Side-chain swaps in a minibinder against a Streptomyces pentapeptide repeat protein

The starting design was a 70-residue minibinder that lay with its first helix against loops near the N-terminal end of the target sequence, taken from a Streptomyces pentapeptide repeat-containing protein. All structures and effects on binding were computed, not measured.

Target: MEGANLNHANLNGVSLIETTLRGAQLRDAILRGSTLYQADLTGADLRGADLRNLPGHATRVDVPMLLRARLDRTTKLPAEWAKDPRVRTALEKQGEAETHRHSGLG

Starting design: SFYFRFSIGPNGKEKIPLPQNITDKKNAKDVLKVLKDASLKKYKDKKIKKRIKKQYKEAKKEILDEIDKQ

Backbone model:
Amino acid sequence: MEGANLNHANLNGVSLIETTLRGAQLRDAILRGSTLYQADLTGADLRGADLRNLPGHATRVDVPMLLRARLDRTTKLPAEWAKDPRVRTALEKQGEAETHRHSGLG
Amino acid sequence: SFYFRFSIGPNGKEKIPLPQNITDKKNAKDVLKVLKDASLKKYKDKKIKKRIKKQYKEAKKEILDEIDKQ
Repeated sequence: MEGANLNHANLNGVSLIETTLRGAQLRDAILRGSTLYQADLTGADLRGADLRNLPGHATRVDVPMLLRARLDRTTKLPAEWAKDPRVRTALEKQGEAETHRHSGLG
Repeated sequence: SFYFRFSIGPNGKEKIPLPQNITDKKNAKDVLKVLKDASLKKYKDKKIKKRIKKQYKEAKKEILDEIDKQ
């Protein structure tokens, strides 16, 4: 699925385990309760994406891999991941990821 | 209100949540591939998997034909 166009897709509860999503477009995609464990998110665009948990179904994401994707303040993450300082810094950088070579560690 | 209505899976209860006004063929194809692969992971039975593959093939044709009409 490298370079896939998944913008606005409803992928609630979908298993994306070990899926290559390098450079995938996921703007405004709904990924609540999905499994992205061992997925390759390098360069994926997650602006506006919703990765929050569903009741009884945690969204599974590796933080180091998540930080290789493009995030901003519009990306909705599970509360437990949003507490990570590296994730918080990435979310606070509105548009800066477009002009910088790194996500900005806080 | 305007979603495609396909019966997917051995009991017909799995959905393809694509709106009927979708216009982007690559988006539709890529979403369908992800959904098909996820559905196939749920089952071990070869006959069920073959049925699901056929259901997705038919759904893909109908969705792409609808995009061409728009």

On the binder's first helix, Asn27 packed against target Asn5 and hydrogen-bonded to it and to the backbone of target Asn5 and Asn7. Binder residues Asp24, Lys26 and Asp30 also gathered around target Asn5. Further along, binder Val31, Lys33 and Val34 between them covered target Met1 and Leu6, while Pro17, in a binder loop, rested on target Asn10. Each variant was made from, and compared with, the incumbent, the best binder so far.

The first variant put tryptophan in place of Pro17 and phenylalanine in place of Val31, which had touched target Asn10 and Leu6, respectively. It ranked far worse than the starting design and could not be placed reliably on the target. The aromatic rings may have been too bulky, although either swap could have been responsible.

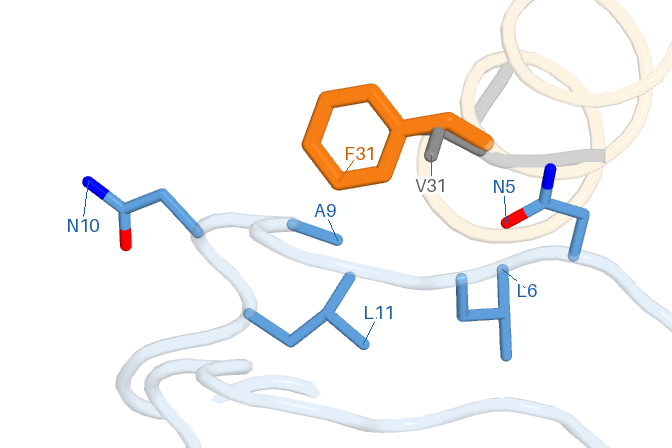
Phenylalanine in place of Val31, laid onto the earlier pose, with the old side chain gray, the new one orange, and target Asn5, Leu6, Ala9, Asn10 and Leu11 blue. Only one of the repeated predictions is pictured each time, with dashes for its possible hydrogen bonds; the text counts only contacts that most of the models share.

Next came glutamine in place of Lys26, which lay against target Asn5, and leucine in place of Ala38, which grazed target Val14 and Ser15. The modelled interface deteriorated sharply, leaving no dependable pose. Leucine possibly needed more room than the alanine site offered.

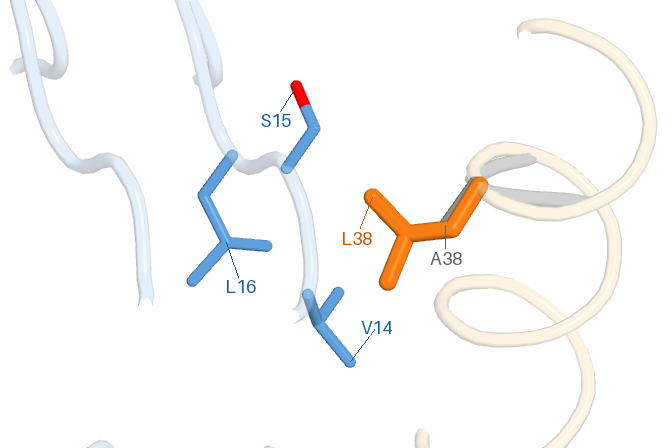
Leucine in place of Ala38, overlaid on the earlier pose beside target Val14, Ser15 and Leu16.

Threonine in place of Pro17 and histidine in place of Lys26 altered the residues resting on target Asn10 and Asn5. The predicted effect was strongly negative, and the binder's position became uncertain. Proline restricts the backbone, so its removal may have loosened the loop.

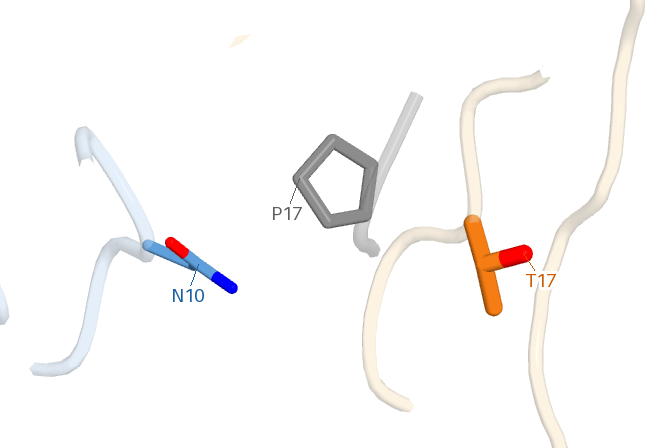
Threonine in place of Pro17, overlaid on the earlier pose near target Asn10.

Serine in place of Pro17, the partner of target Asn10, was paired with arginine in place of Leu35, which brushed target Leu11 and Val14. This variant underperformed by a wide margin in silico and had no well-defined contacts. Besides any loosening of the loop, a charged group was probably a poor neighbour for those nonpolar target residues.

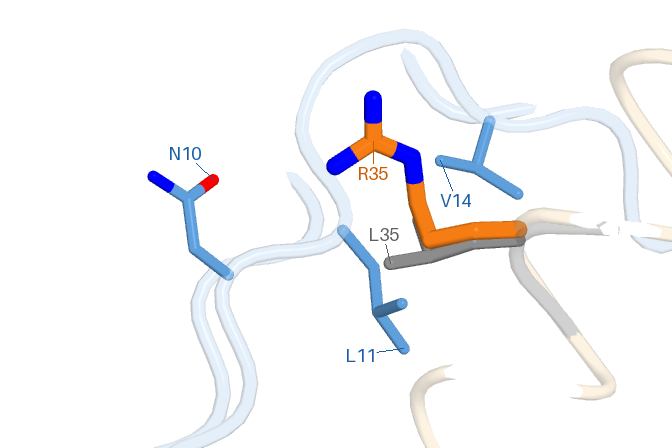
Arginine in place of Leu35, superimposed on the earlier pose with target Asn10, Leu11 and Val14.

Another variant had threonine in place of Asn27 and glycine in place of Asp30, both formerly hydrogen-bonded to the backbone of target Asn5. It ranked far worse, with no trustworthy pose. Threonine may be too short to reproduce the asparagine's bonds, while glycine offers no side chain and tends to destabilize helices.

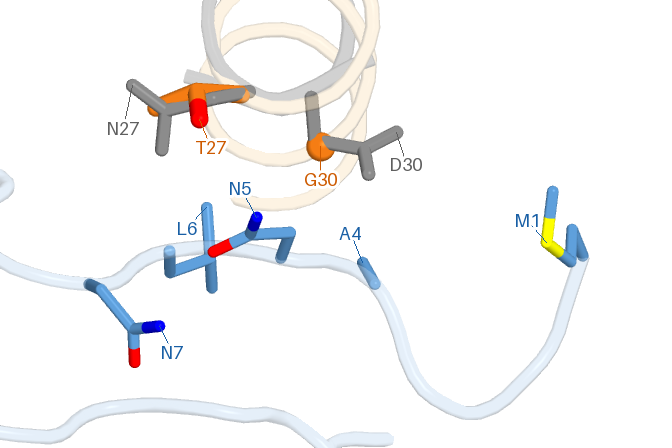
Threonine in place of Asn27 and glycine in place of Asp30, with target Met1, Ala4, Asn5, Leu6 and Asn7.

Histidine in place of Asp24 and serine in place of Asp30 changed hydrogen-bond partners of target Asn5, the latter also packed against target Met1 and Ala4. A large deterioration of the modelled interface followed, and new contacts could not be assigned. The carboxylates may have accepted hydrogen bonds in a geometry that the replacements could not match.

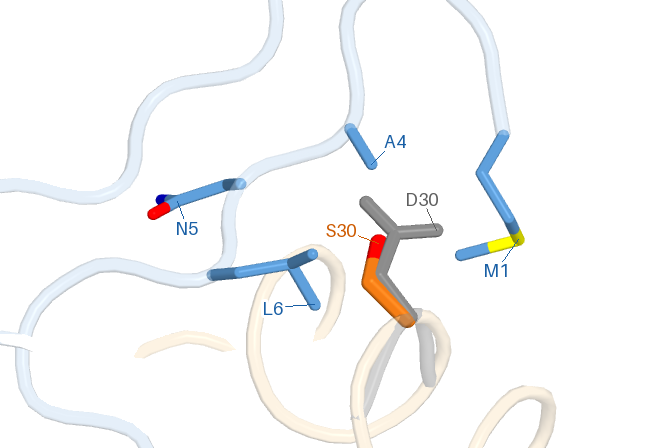
Serine in place of Asp30, laid onto the earlier pose with target Met1, Ala4, Asn5 and Leu6.

Methionine was then tried in place of Pro17, at target Asn10, with isoleucine in place of Lys33, which leaned on target Met1. The predicted effect was heavily negative, with no settled placement. Nonpolar character alone apparently could not substitute for the proline's ring, the lysine's reach, or both.

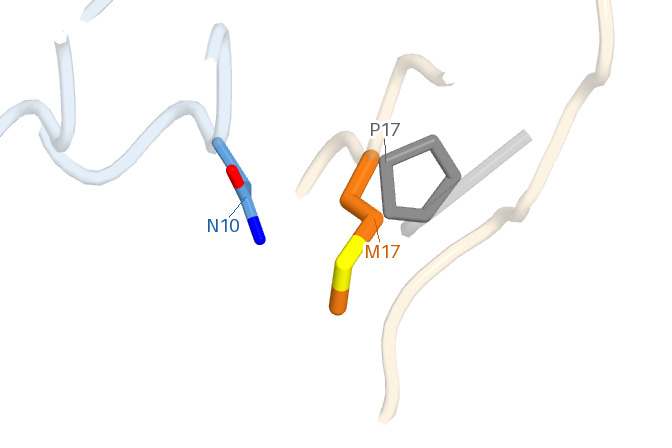
Methionine in place of Pro17, beside target Asn10.

Alanine in place of Asp30, which met target Met1, Ala4 and Asn5, accompanied isoleucine in place of Val31, which met target Leu6. The pair ranked far worse and gave no reliable complex. Alanine cannot make the aspartate's hydrogen bond, a plausible cause, but the larger isoleucine may also have contributed.

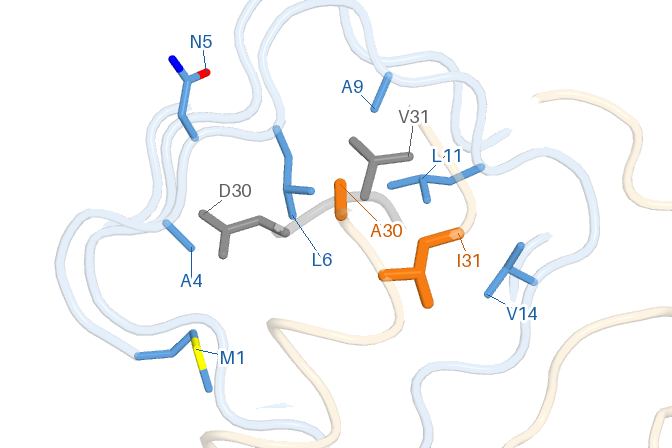
Alanine in place of Asp30 and isoleucine in place of Val31, with target residues including Met1, Ala4, Asn5 and Leu6.

Serine in place of Pro17 was tried again, now with arginine in place of Lys33, changing the partners of target Asn10 and Met1. The variant underperformed the incumbent in silico, and its pose was uncertain. The loss was smaller than with the earlier serine pairing, suggesting that arginine was less disruptive at Lys33, where it preserved the charge, than at Leu35.

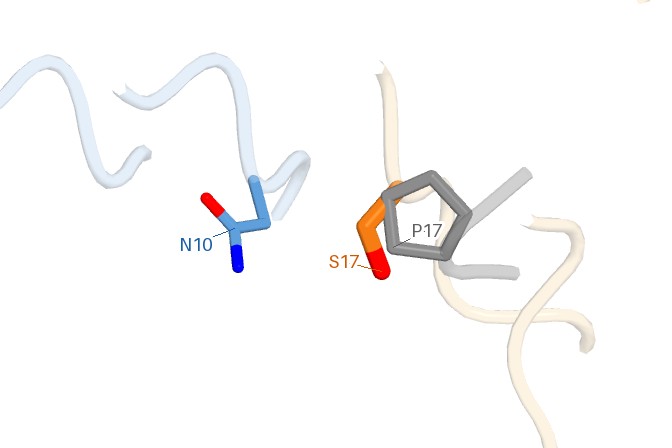
Serine in place of Pro17, beside target Asn10.

Tyrosine in place of Asp30 and leucine in place of Val31 enlarged the residues facing target Met1, Ala4, Asn5 and Leu6. The modelled interface deteriorated greatly, and no clear arrangement emerged. Small and large replacements for Asp30 had now fared alike, hinting that its hydrogen bond mattered more than its size, although none was tested alone.

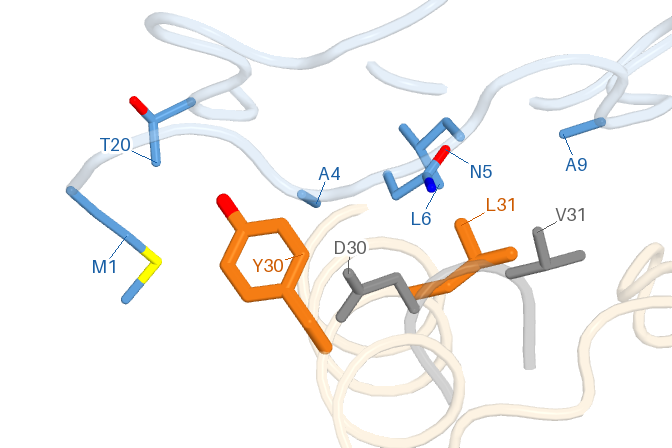
Tyrosine in place of Asp30 and leucine in place of Val31, with target residues including Met1, Ala4, Asn5 and Leu6.

On the binder's second helix, glutamate went in place of Gln55 and glutamine in place of Glu66, neither of which had steady contact with the target. The variant ranked better and became the incumbent. The new residues also stayed off the interface, and binder Asp24 lost its hydrogen bond to target Asn5. The contacts did not explain the gain, but that bond appeared dispensable.

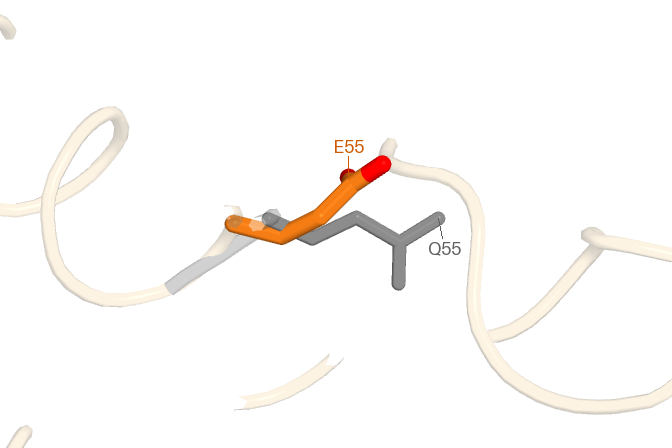
Glutamate in place of Gln55, with no target residue close enough to be drawn.

Asparagine in place of Asp24, by now only skimming target Asn5, was combined with phenylalanine in place of Asn27, the hydrogen-bond partner of target Asn5 and Asn7. The predicted effect was strongly negative, and the binder had no assured position. Phenylalanine seemed the likelier cause, since its ring cannot supply an amide's hydrogen bonds.

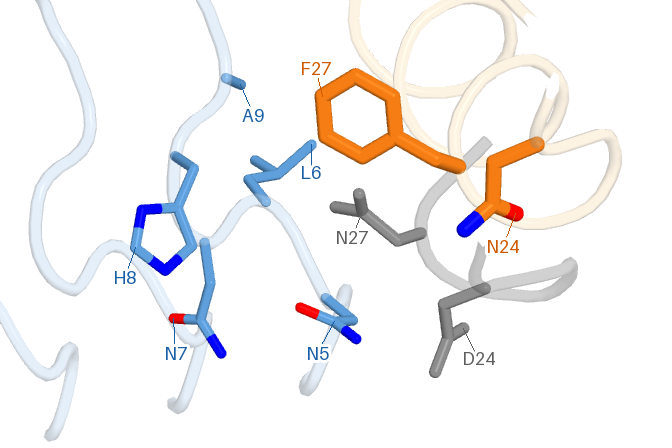
Asparagine in place of Asp24 and phenylalanine in place of Asn27, with target Asn5 through Ala9.

Aspartate in place of Asn11 and serine in place of Ser21's predecessor, Asn21, changed binder loop residues that had no lasting target contact. The modelled interface improved, and both swaps were carried forward. Neither new residue engaged the target, and binder Leu35 lost the packing it had made against target Leu11 in the previous incumbent. These contacts left the improvement unexplained.

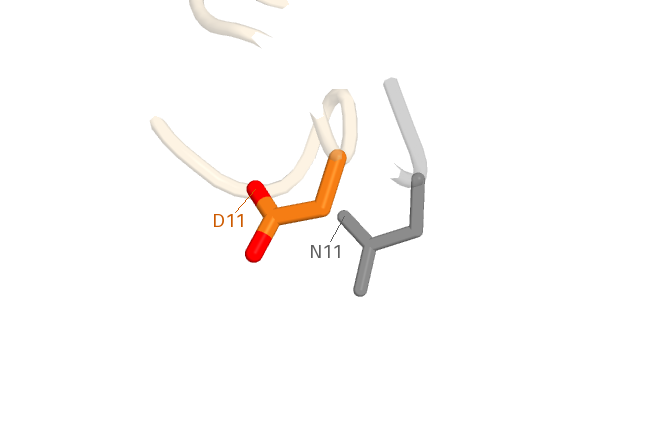
Aspartate in place of binder Asn11, with no target residue in drawing range.

The next variant carried proline in place of Gly9, in a loop, and phenylalanine in place of Tyr56, on the second helix, both outside the interface. It ranked far worse. The new residues remained outside it, but binder Lys26 no longer packed against target Asn5. Proline may have distorted the loop, or the missing tyrosine hydroxyl may have unsettled the fold.

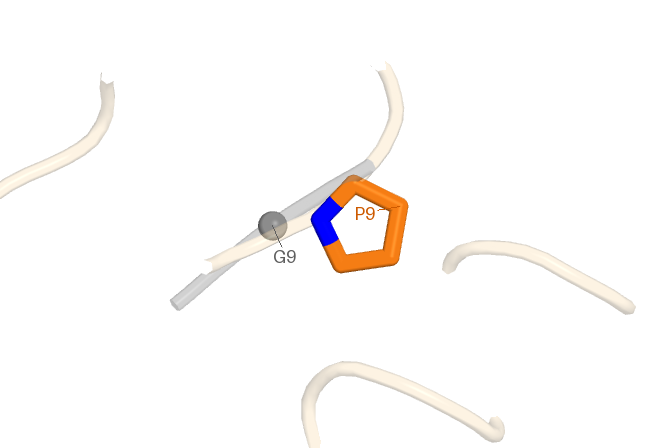
Proline in place of Gly9, with no target residue near enough to show.

Proline in place of Gly9 was also paired with isoleucine in place of Phe2, another loop residue without a regular target partner. In silico, this variant greatly underperformed the incumbent. Neither replacement engaged the target, and binder Leu35 regained its packing on target Leu11 while binder Lys26 again lost its own on target Asn5. The shared proline was the natural suspect, though it was never isolated.

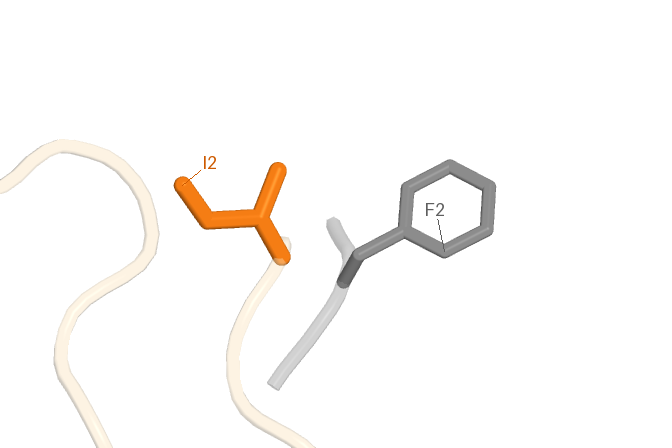
Isoleucine in place of Phe2, with no target residue close enough to appear.

Valine in place of Pro17 and phenylalanine in place of Leu35 altered the contact with target Asn10 and a light touch on target Leu11 and Val14. The modelled interface deteriorated severely, with no credible pose. Every replacement for Pro17 had accompanied a loss, consistent with a role for its rigid ring.

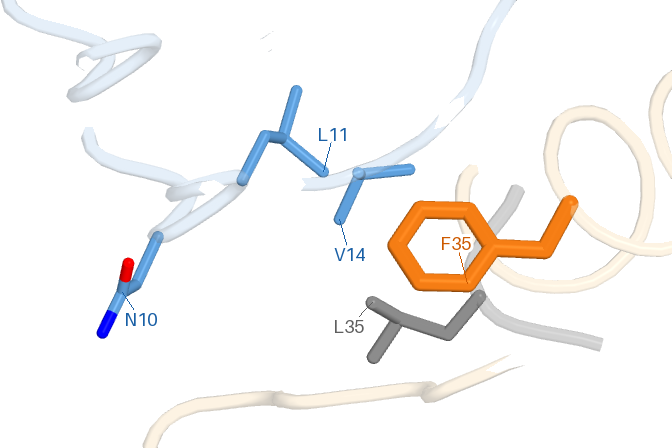
Phenylalanine in place of Leu35, with target Asn10, Leu11 and Val14.

Isoleucine in place of Leu18, in a loop, and valine in place of Asp37, on the first helix, involved residues with no persistent target contact. The predicted effect was positive, making this variant the incumbent. Neither new side chain gained a steady partner, so the benefit may have arisen within the binder, as the contacts offered no explanation.

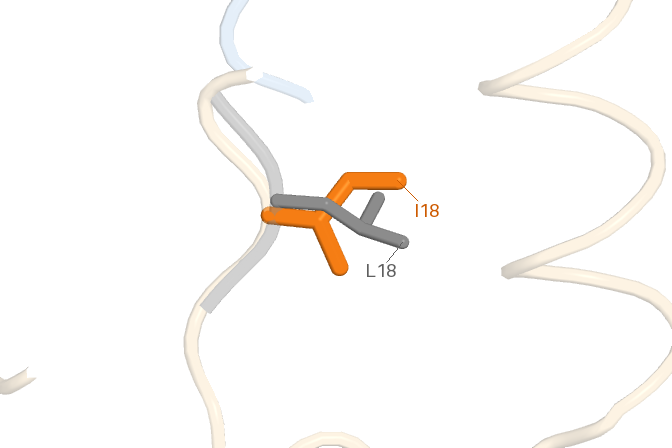
Isoleucine in place of Leu18, with no target residue near enough to draw.

Glutamate in place of Asp24, which grazed target Asn5, came with tyrosine in place of Lys26, which packed against it. The variant ranked far worse and could not be positioned with confidence. The larger side chains might have disturbed the close polar arrangement around that asparagine.

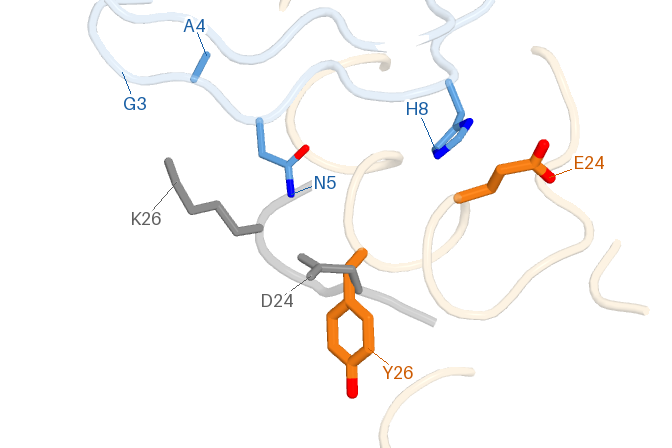
Glutamate in place of Asp24 and tyrosine in place of Lys26, overlaid on the earlier pose with target Gly3, Ala4, Asn5 and His8.

The best design overall carried Asp11, Ile18, Ser21, Val37, Glu55 and Gln66, and ranked far better than the start. Its confidently predicted interface kept the original packing and hydrogen bonds, apart from the bond made by binder Asp24. In addition, binder Val31 reached target Ala9, and binder Lys41 hydrogen-bonded to the backbone of target Ile17.

Final design: SFYFRFSIGPDGKEKIPIPQSITDKKNAKDVLKVLKVASLKKYKDKKIKKRIKKEYKEAKKEILDQIDKQ

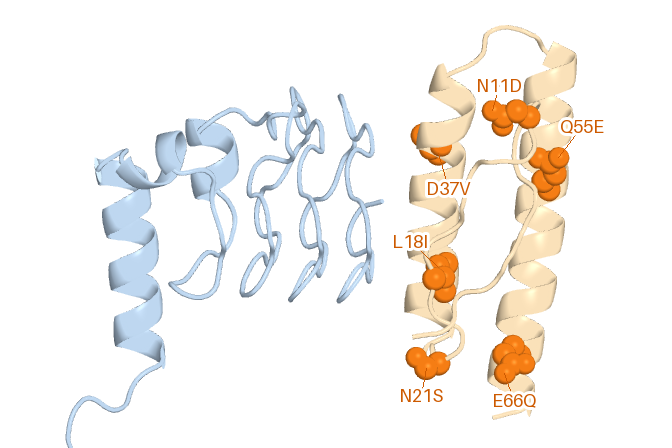
The whole final complex, with the target pale blue, the binder pale orange and the side chains that differ from the start as orange spheres.

For this target, the predictions favored a helix offering hydrogen bonds to exposed loop backbone, through an amide at binder position 27, a carboxylate at 30 and, in the final model, lysine at 41. They favored compact valines at 31 and 34 over the target's Met1, Leu6 and Ala9 patch, long lysines at 26 and 33 against target Asn5 and Met1, and proline at 17 against target Asn10. They disfavored variants that removed the polar groups at 27 or 30, enlarged residues 31, 35 or 38, replaced Pro17 or put proline at 9, although paired swaps make each single-position preference an inference. Every variant that changed a residue touching the target ranked worse, and all predicted gains came from keeping that face intact while changing positions outside it.